# A helical minibinder on the pilin of Snodgrassella alvi

The starting design is a 93-residue helical minibinder that rests its third and fourth helices against a pilin from Snodgrassella alvi. Every structure and binding outcome described here is a computational prediction, and none comes from an assay.

Target sequence: MARSQASEASSLAAGLKTQIIDNLQNSNCKSGPNNALDTAIDRQTGKYGVAEIGGTATTGSISANGATGCTITYTVNATKVSSAIASKTLILDVLKNGSLKKNGGTMPDKYIPKAFTI

Starting binder sequence: LEKIIKKYFKDNGVKSSSKKDKKFFAKLIKEMKKFIKKKKKKGVSKKELKKEAEIQVFRLGMKYNQENDDDDLDDDEFDIFLQIIYSFALELI

The two are predicted to dock like this:
């Protein structure tokens, strides 16, 4: 993944994590009523892609390394990017300690920032 | 409350509870108390409130880590920290 894309994904994800922390006051990941997506709040558009909040808060464990159930999905733009990554996705789990961990998507592994593979 | 916290820290081998950590921990306990009171006032069932409190615990932990970039607690100590807050919440429910 280009250095600029890796930086953008991390920056957008940090902003959306702050929104998730606010939303968890109501036991929600997303900003709309009953965990509905509110694209005006839950989506951030960068130069190379779009990041969006997803998922549903889960219970059952209070482990720092456990998944909250909340996700952040970064989708690379369809155009004006390398054809190798155009329209590819990176799905990040938000962990209970606030870390982000890759959990899926269509992005080839060689383009995924090492910060997300912990 | 202080006795419960002290016992929990001792039982789980937490050694690095600085003055700052104790002050912040007291703040999180206060926030959890307000949360539980508000939800009980709204008539949330005991079963549902336990679920909401669990989510609030990790929300507070995430907020702490976001606001405090220093590395005073490792993951194991942080787990104990979260469990103490949750145990406190259960006593209020």
């Amino acid at each position: 993944m280009a250095r600029s894309q890796a930086s953008e994904a991390s920056s957008l994800a940090a902003g959306l994590k702050t929104q998730i922390i606010d939303n968890l006051q109501n036991s929600n990941c997303k900003s709309g009523p009953n965990n509905a997506l509110d694209t005006a709040i839950d989506r951030q558009t960068g130069k190379y892609g779009v990041a969006e909040i997803g998922g549903t808060a889960t219970t059952g464990s209070i482990s720092a390394n456990g998944a909250t159930g909340c996700t952040i999905t970064y989708t690379v733009n369809a155009t004006k990017v390398s054809s190798a990554i155009a329209s590819k996705t990176l799905i990040l789990d938000v962990l209970k300690n606030g870390s982000l961990k890759k959990n899926g998507g269509t992005m080839p592994d060689k383009y995924i920032p090492k910060a997300f593979t912990i | 409350l202080e006795k419960i916290i002290k016992k929990y820290f001792k039982d789980n081998g937490v050694k690095s509870s600085s003055k700052k950590d104790k002050k912040f921990f007291a703040k999180l306990i206060k926030e959890m108390k307000k949360f539980i009171k508000k939800k009980k006032k709204k008539g949330v069932s005991k079963k549902e409130l336990k679920k909401e409190a669990e989510i609030q615990v990790f929300r507070l932990g995430m907020k702490y880590n976001q606001e405090n970039d220093d590395d005073d607690l490792d993951d194991d100590e942080f787990d104990i920290f979260l469990q103490i807050i949750y145990s406190f919440a259960l006593e209020l429910i």

Binder helix 3 covers most of the site. Its Glu54 lies against target Thr59, Gly60 and Ile62 and hydrogen bonds to the backbone of Gly60 and Ser61, while Ile55 packs against target Leu24, Ser27, Ala57 and Thr59. Further along, binder Phe58, Arg59, Met62 and Gln66 gather around Ile21 and Leu24 of a target helix. Gln66 also hydrogen bonds to target Thr18, and binder Asn65 to the backbone of target Asn97.

Helix 4 follows a target loop, with binder Phe78 and Asp79 at Ala64, and Leu82 and Tyr86 at Ile62. Each mutant is built on, and compared with, the best design so far, called the template.

## Helix 3 and the target surface beneath it

For E54Q/F58K/R59Y/K63T, predicted binding deteriorates sharply relative to the template. The mutant has no reliable placement on the target, so only the old contacts can guide us. Binder Glu54 held the target loop backbone, Phe58 lay on target Leu24, Thr68 and Lys96, and Arg59 bonded to the backbone of target Ile21; Lys63 only grazed that residue. Putting a lysine near target Lys96 may cause repulsion, but no single mutation can be blamed.

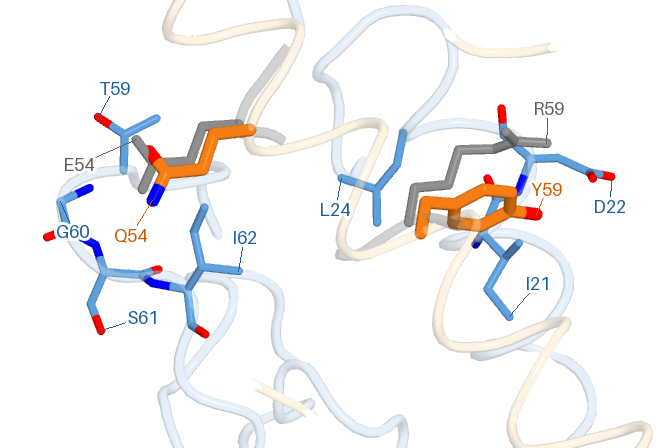
R59Y and E54Q laid onto the template's pose near target Ile21, Leu24 and Thr59 to Ile62, with old side chains gray, new ones orange and target residues blue. The close-ups each come from a single predicted structure, whose polar contacts are dashed; only those that persist from model to model count as bonds in the text.

In this model, F25I/F58T/M62L/D71H appears to leave the binder better at binding the target, and it becomes the template. The smaller binder Thr58 keeps only target Thr68 of the phenylalanine's partners. Binder Leu62 stays on target Ile21 but trades Leu24 and Gly98 for Val94 and Lys96, and binder Asp75 gains a hydrogen bond to target Asn97. Binder positions 25 and 71 make no lasting contact before or after. Removing the ring may let the helices settle more comfortably, although the credit belongs to the four mutations together.

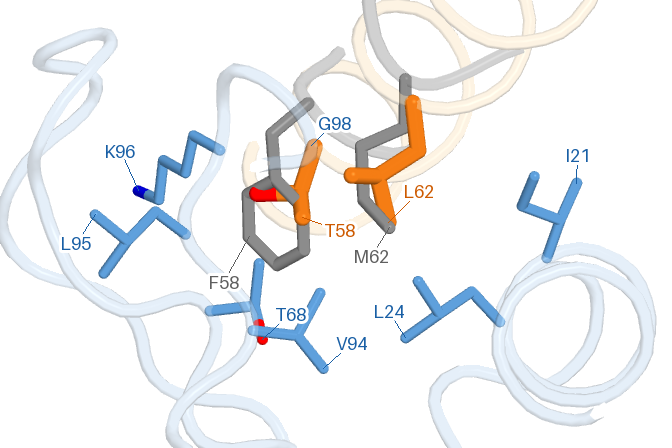
M62L and F58T among target Ile21, Leu24, Thr68, Val94 and Lys96.

With E54G/F78W/L82T/Q83N, affinity for the target will probably decrease. Glycine at binder position 54 loses the glutamate's hydrogen bonds and hardly reaches target Thr59. Binder Leu82 and Gln83 both covered target Ile62, which their shorter replacements only brush. Binder Trp78 adds target Lys96 to its contacts with Ala64 and Asn97, and Thr58 takes over from Leu62 on that lysine. A plausible reading is that the larger ring cannot make up for uncovering hydrophobic Ile62 and releasing the loop backbone.

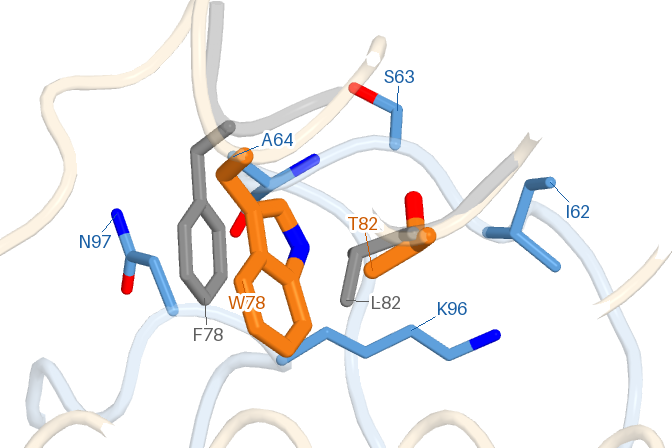
F78W and L82T beside target Ile62, Ala64, Lys96 and Asn97.

If E54K/T58Q/Q66M/F78H is made, the binder is predicted to bind far worse. Binder Lys54 still lies on target Thr59 and Ile62, but its amine cannot accept hydrogen bonds from backbone NH groups as a carboxylate can. Binder Met66 rests on target Lys17 and Ile21 and forfeits the bond to Thr18. Binder Gln58 gains a bond to the backbone of target Thr58 and contact with Lys96, which binder Leu62 loses, while His78 keeps the phenylalanine's partners. The lost polar anchors probably outweigh the new one.

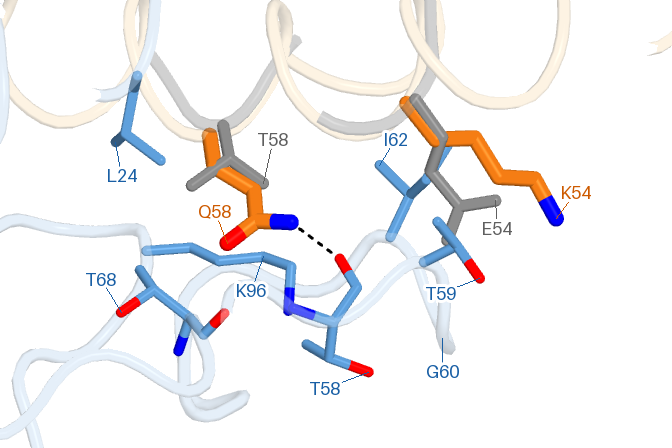
E54K and T58Q near target Thr58, Thr59, Gly60, Ile62, Thr68 and Lys96.

## Where helices 3 and 4 meet the target loops

Against the target, the L62R/D75N/F78M/L82F form is expected to perform far worse than the template. No convincing complex emerges. Binder Leu62 sat among target Ile21, Val94 and Lys96, a largely nonpolar setting with a positive charge nearby, and so probably a poor home for arginine. The other mutations alter the binder's contacts with target Asn97, Ala64 and Ile62 at the same time, and may contribute.

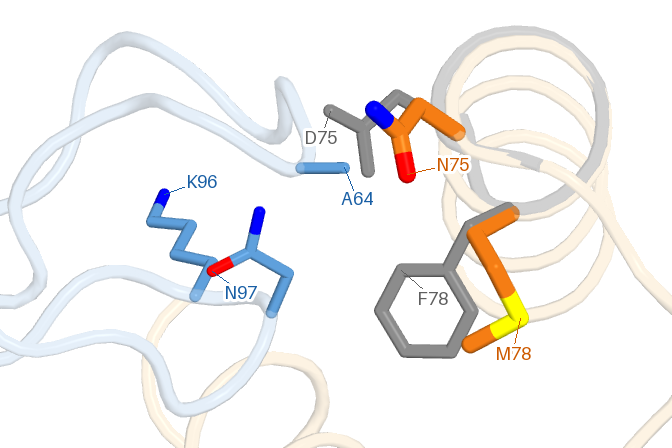
D75N and F78M laid onto the template's pose near target Ala64, Lys96 and Asn97.

For V57W, predicted binding falls steeply. Binder Val57 only skims target Ile62, and tryptophan makes no consistent target contact at all. The losses lie elsewhere: binder Gln56 gives up a hydrogen bond to the backbone of target Leu24, Asp75 its bond to target Asn97, and Phe78 its packing on target Ala64. Since both helices are affected, the bulky ring may disturb how they fit together. A residue can matter greatly while scarcely touching the target.

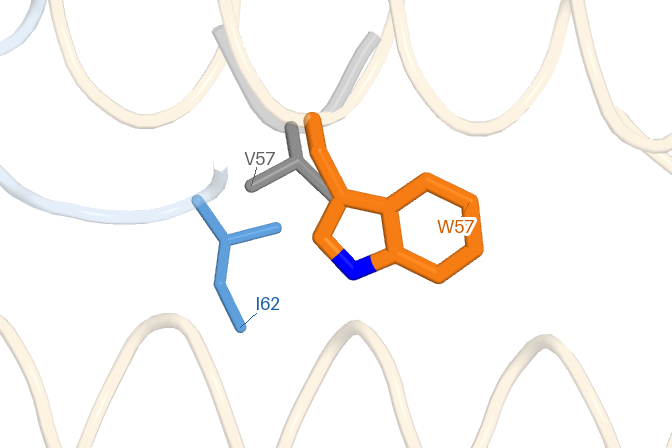
V57W with target Ile62.

R59Q/L62I/D75S/L82A appears in the model to leave the binder much worse at binding. Binder Gln59 keeps the arginine's partners and bonds to the backbone of target Ile21, and Ala82 still meets target Ile62. Isoleucine at binder position 62 exchanges target Val94 for Gly98, and Ser75 bonds to target Asn65 instead of Asn97. Neighbors shift too: binder Gln56 loses its bond to target Leu24, Thr58 moves from target Thr68 to Lys96, Phe78 leaves target Asn97, and Ile55 picks up Leu24. This suggests a poorer overall seating, with no clear single cause.

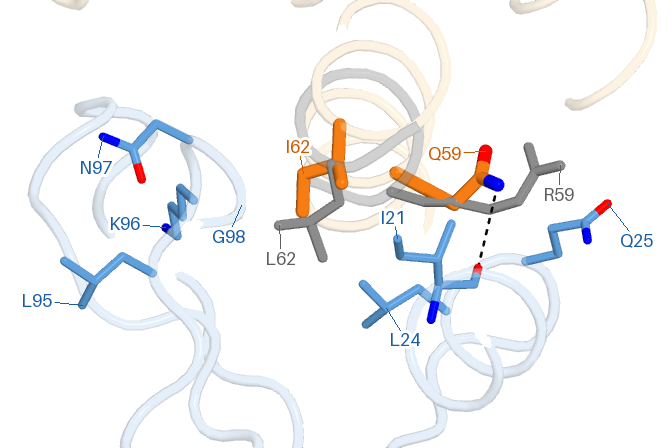
L62I and R59Q near target Ile21, Leu24, Gln25, Lys96 and Gly98.

With Y86R, affinity will probably stay about where it is. Arginine packs against target Ile62 as the tyrosine did, presumably using the nonpolar stem of its side chain, so an aromatic ring seems unnecessary here. Binder Glu54 loses its contact with Ile62 and its bond to target Ser61 at no evident net cost. The template keeps Tyr86.

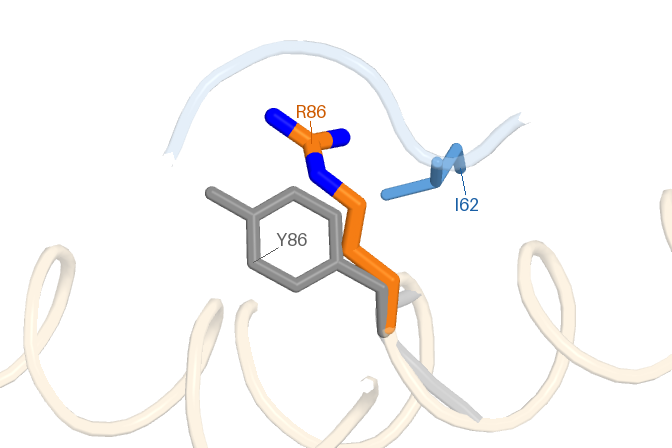
Y86R beside target Ile62.

If E54W/F78A/D79M/Q83N is made, the binder is expected to bind much more weakly. The model cannot place this mutant with confidence. In the template, all four binder residues touch the target loop from Thr59 to Ala64. Tryptophan removes the carboxylate that held its backbone, and alanine removes the ring on Ala64. Changing so much along one loop may leave too little to fix the binder in place.

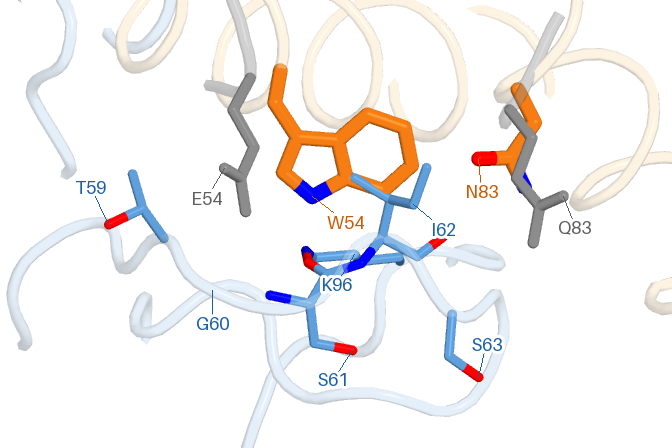
E54W and Q83N laid onto the template's pose along target Thr59 to Ser63.

## Polar contacts around the rim

The E52S/L62F/N65A/D75E form is predicted to perform far below the template. Binder Phe62 actually reaches more of the target, packing on Lys17, Ile20, Ile21, Val94 and Gly98 and forming a backbone-to-backbone hydrogen bond with Lys96, which binder Thr58 now also touches. However, binder Ala65 cannot bond to target Asn97, and Glu75 turns from that residue to target Asn65. Binder Gln56 and Gln66 lose their bonds to target Leu24 and Thr18, while position 52 stays at the fringe of target Ser27. Wider packing seems a poor exchange for these hydrogen bonds.

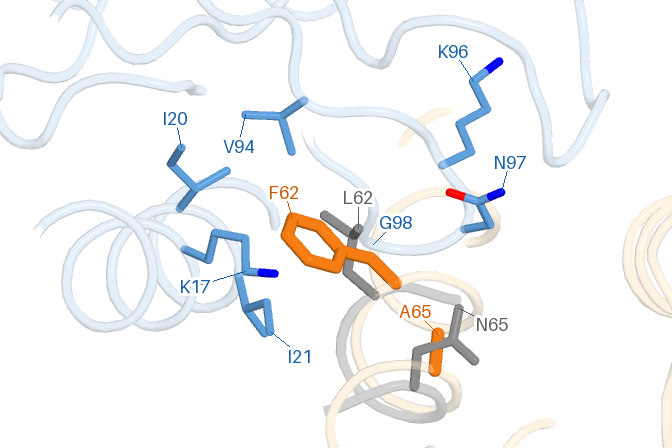
L62F and N65A among target Lys17, Ile20, Ile21, Val94, Lys96 and Asn97.

For F35W/K51F/E54Q/Q66R, modelled binding deteriorates severely. No dependable pose is found. Binder Phe35 and Lys51 were only marginally in touch with target Gln25 and Thr59, whereas Glu54 and Gln66 supplied hydrogen bonds at opposite ends of the helix 3 contact. Altering those anchors is a likely cause, though the new aromatic side chains could also upset the binder's own packing.

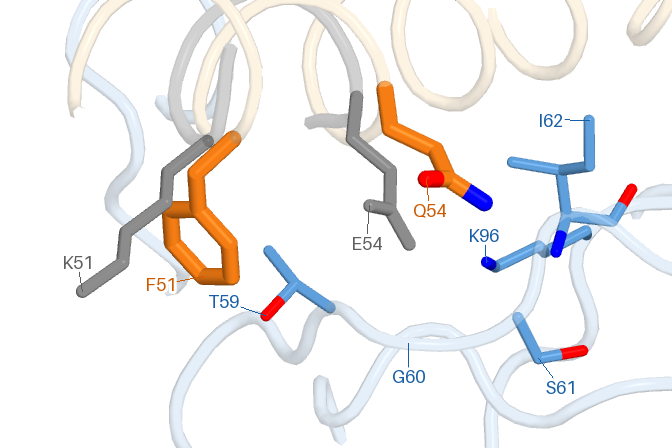
E54Q and K51F laid onto the template's pose near target Thr59 to Ile62 and Lys96.

In this model, D75E alone leaves the binder no better or worse at binding, and it is not carried forward. The longer side chain bonds to target Asn65 instead of Asn97, and binder Leu82 gains contact with target Ala64. Either asparagine seems an acceptable partner. By itself, then, D75E is unlikely to explain the large predicted loss in the earlier mutant that contained it.

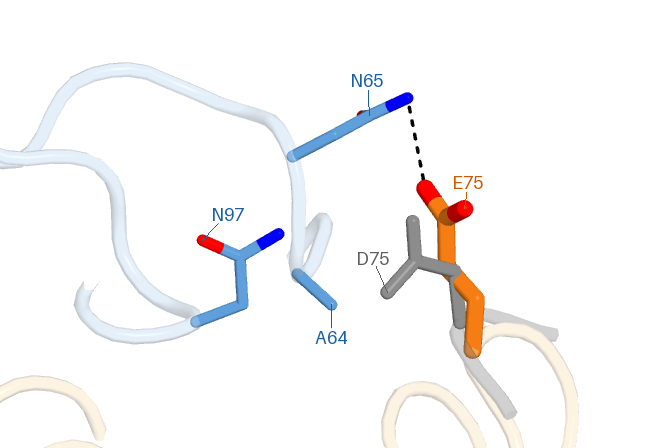
D75E with target Ala64, Asn65 and Asn97.

## The target loop from Ala57 to Ala64

With S17D/E54D/R59Y/F78H, affinity will probably drop. Binder Asp54 keeps the charge, the packing on target Thr59 and the bond to Gly60, but no longer reaches Ser61 or Ile62. Binder Tyr59 and His78 retain their predecessors' partners, position 17 stays off the target, and Gln56 loses its bond to target Leu24. Shorter reach at position 54 may contribute, but Y86R shed the same contacts without apparent harm, so the contacts do not settle the cause.

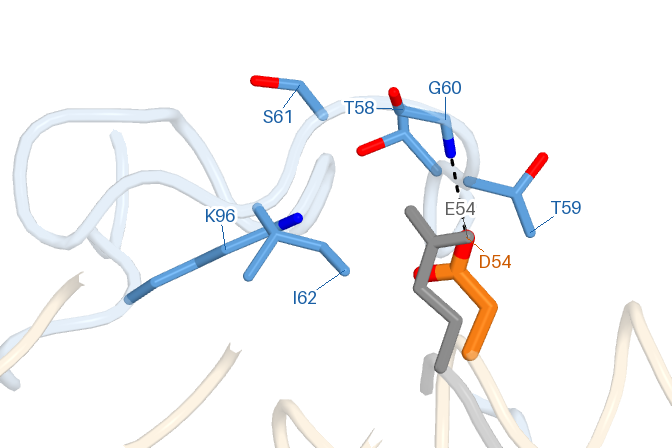
E54D beside target Thr59, Gly60, Ser61 and Ile62.

If I55T is made, the binder is predicted to bind far worse. Binder Ile55 packs against target Ser27, Ala57 and Thr59. Threonine keeps Ser27 and meets Leu24 but leaves Ala57 and Thr59, and neighboring Glu54 loses its bond to target Ser61. Both side chains are beta-branched, so the difference probably lies in isoleucine's greater size and wholly nonpolar surface.

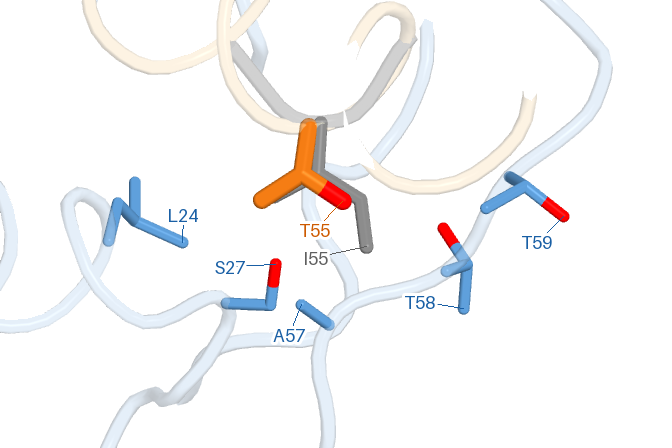
I55T among target Leu24, Ser27, Ala57 and Thr59.

Against the target, the D79T form is computed to perform better than the template, and replaces it. Binder Thr79 packs on target Ser63 and hydrogen bonds to the backbone of Ala64, just as the aspartate did, so the contacts do not explain the gain. One possibility is that a small neutral side chain is easier to strip of water than a carboxylate.

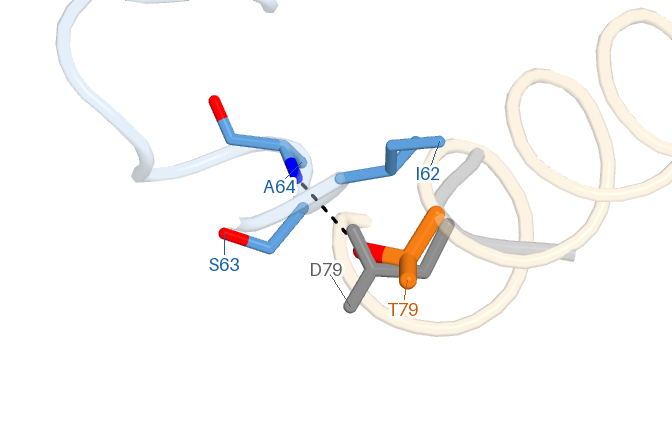
D79T next to target Ile62, Ser63 and Ala64.

For I55E, predicted binding collapses relative to the new template. The mutant finds no trustworthy pose. Glutamate would bring a charge to the spot among target Ser27, Ala57 and Thr59, none of which can neutralize it. Together with I55T, this points to a need for hydrophobic bulk at binder position 55.

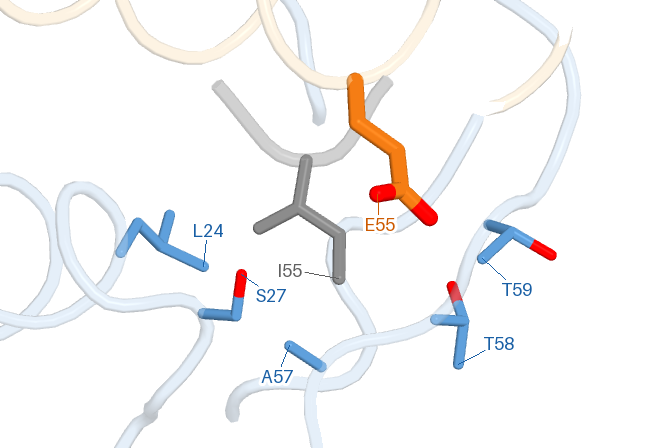
I55E near target Leu24, Ser27, Ala57 and Thr59.

## The interface as a whole

The best design carries F25I/F58T/M62L/D71H/D79T. It is predicted to bind better than the starting design, and its interface is modelled with confidence.

Final binder sequence: LEKIIKKYFKDNGVKSSSKKDKKFIAKLIKEMKKFIKKKKKKGVSKKELKKEAEIQVTRLGLKYNQENDDHDLDDDEFTIFLQIIYSFALELI

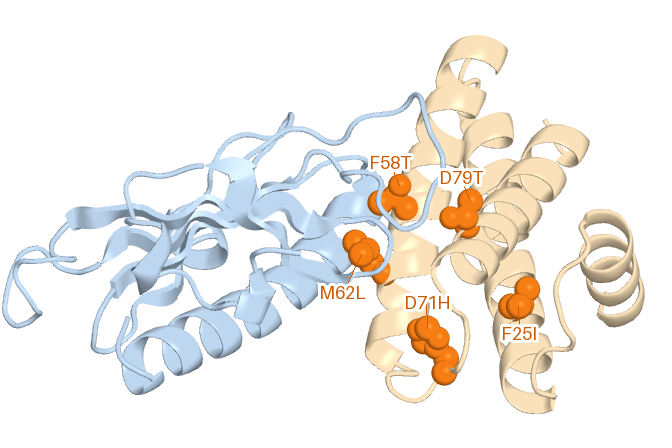
The final complex, with the target pale blue, the binder pale orange and side chains that differ from the start as orange spheres.

On helix 3, the predictions most clearly favor a sizable hydrophobic side chain, isoleucine, at binder position 55, and a compact valine rather than tryptophan at 57. They also favor Glu54 against the backbone of target Gly60, and Thr58 with Leu62 over target Thr68, Ile21 and Lys96, although these were only changed in groups. The same caution applies to keeping binder Arg59 on the target helix, Asn65 bonded to target Asn97 and Gln66 bonded to target Thr18.

On helix 4, the predictions favor neutral threonine over aspartate at binder position 79, and a design that keeps Phe78 on target Ala64 and Leu82 and Gln83 over target Ile62. Position 75 accepts either acidic residue, and position 86 either tyrosine or arginine. They argue against polarity or charge at 55, bulk at 57, uncovering target Ile62, and trading the hydrogen bonds around the rim for broader packing.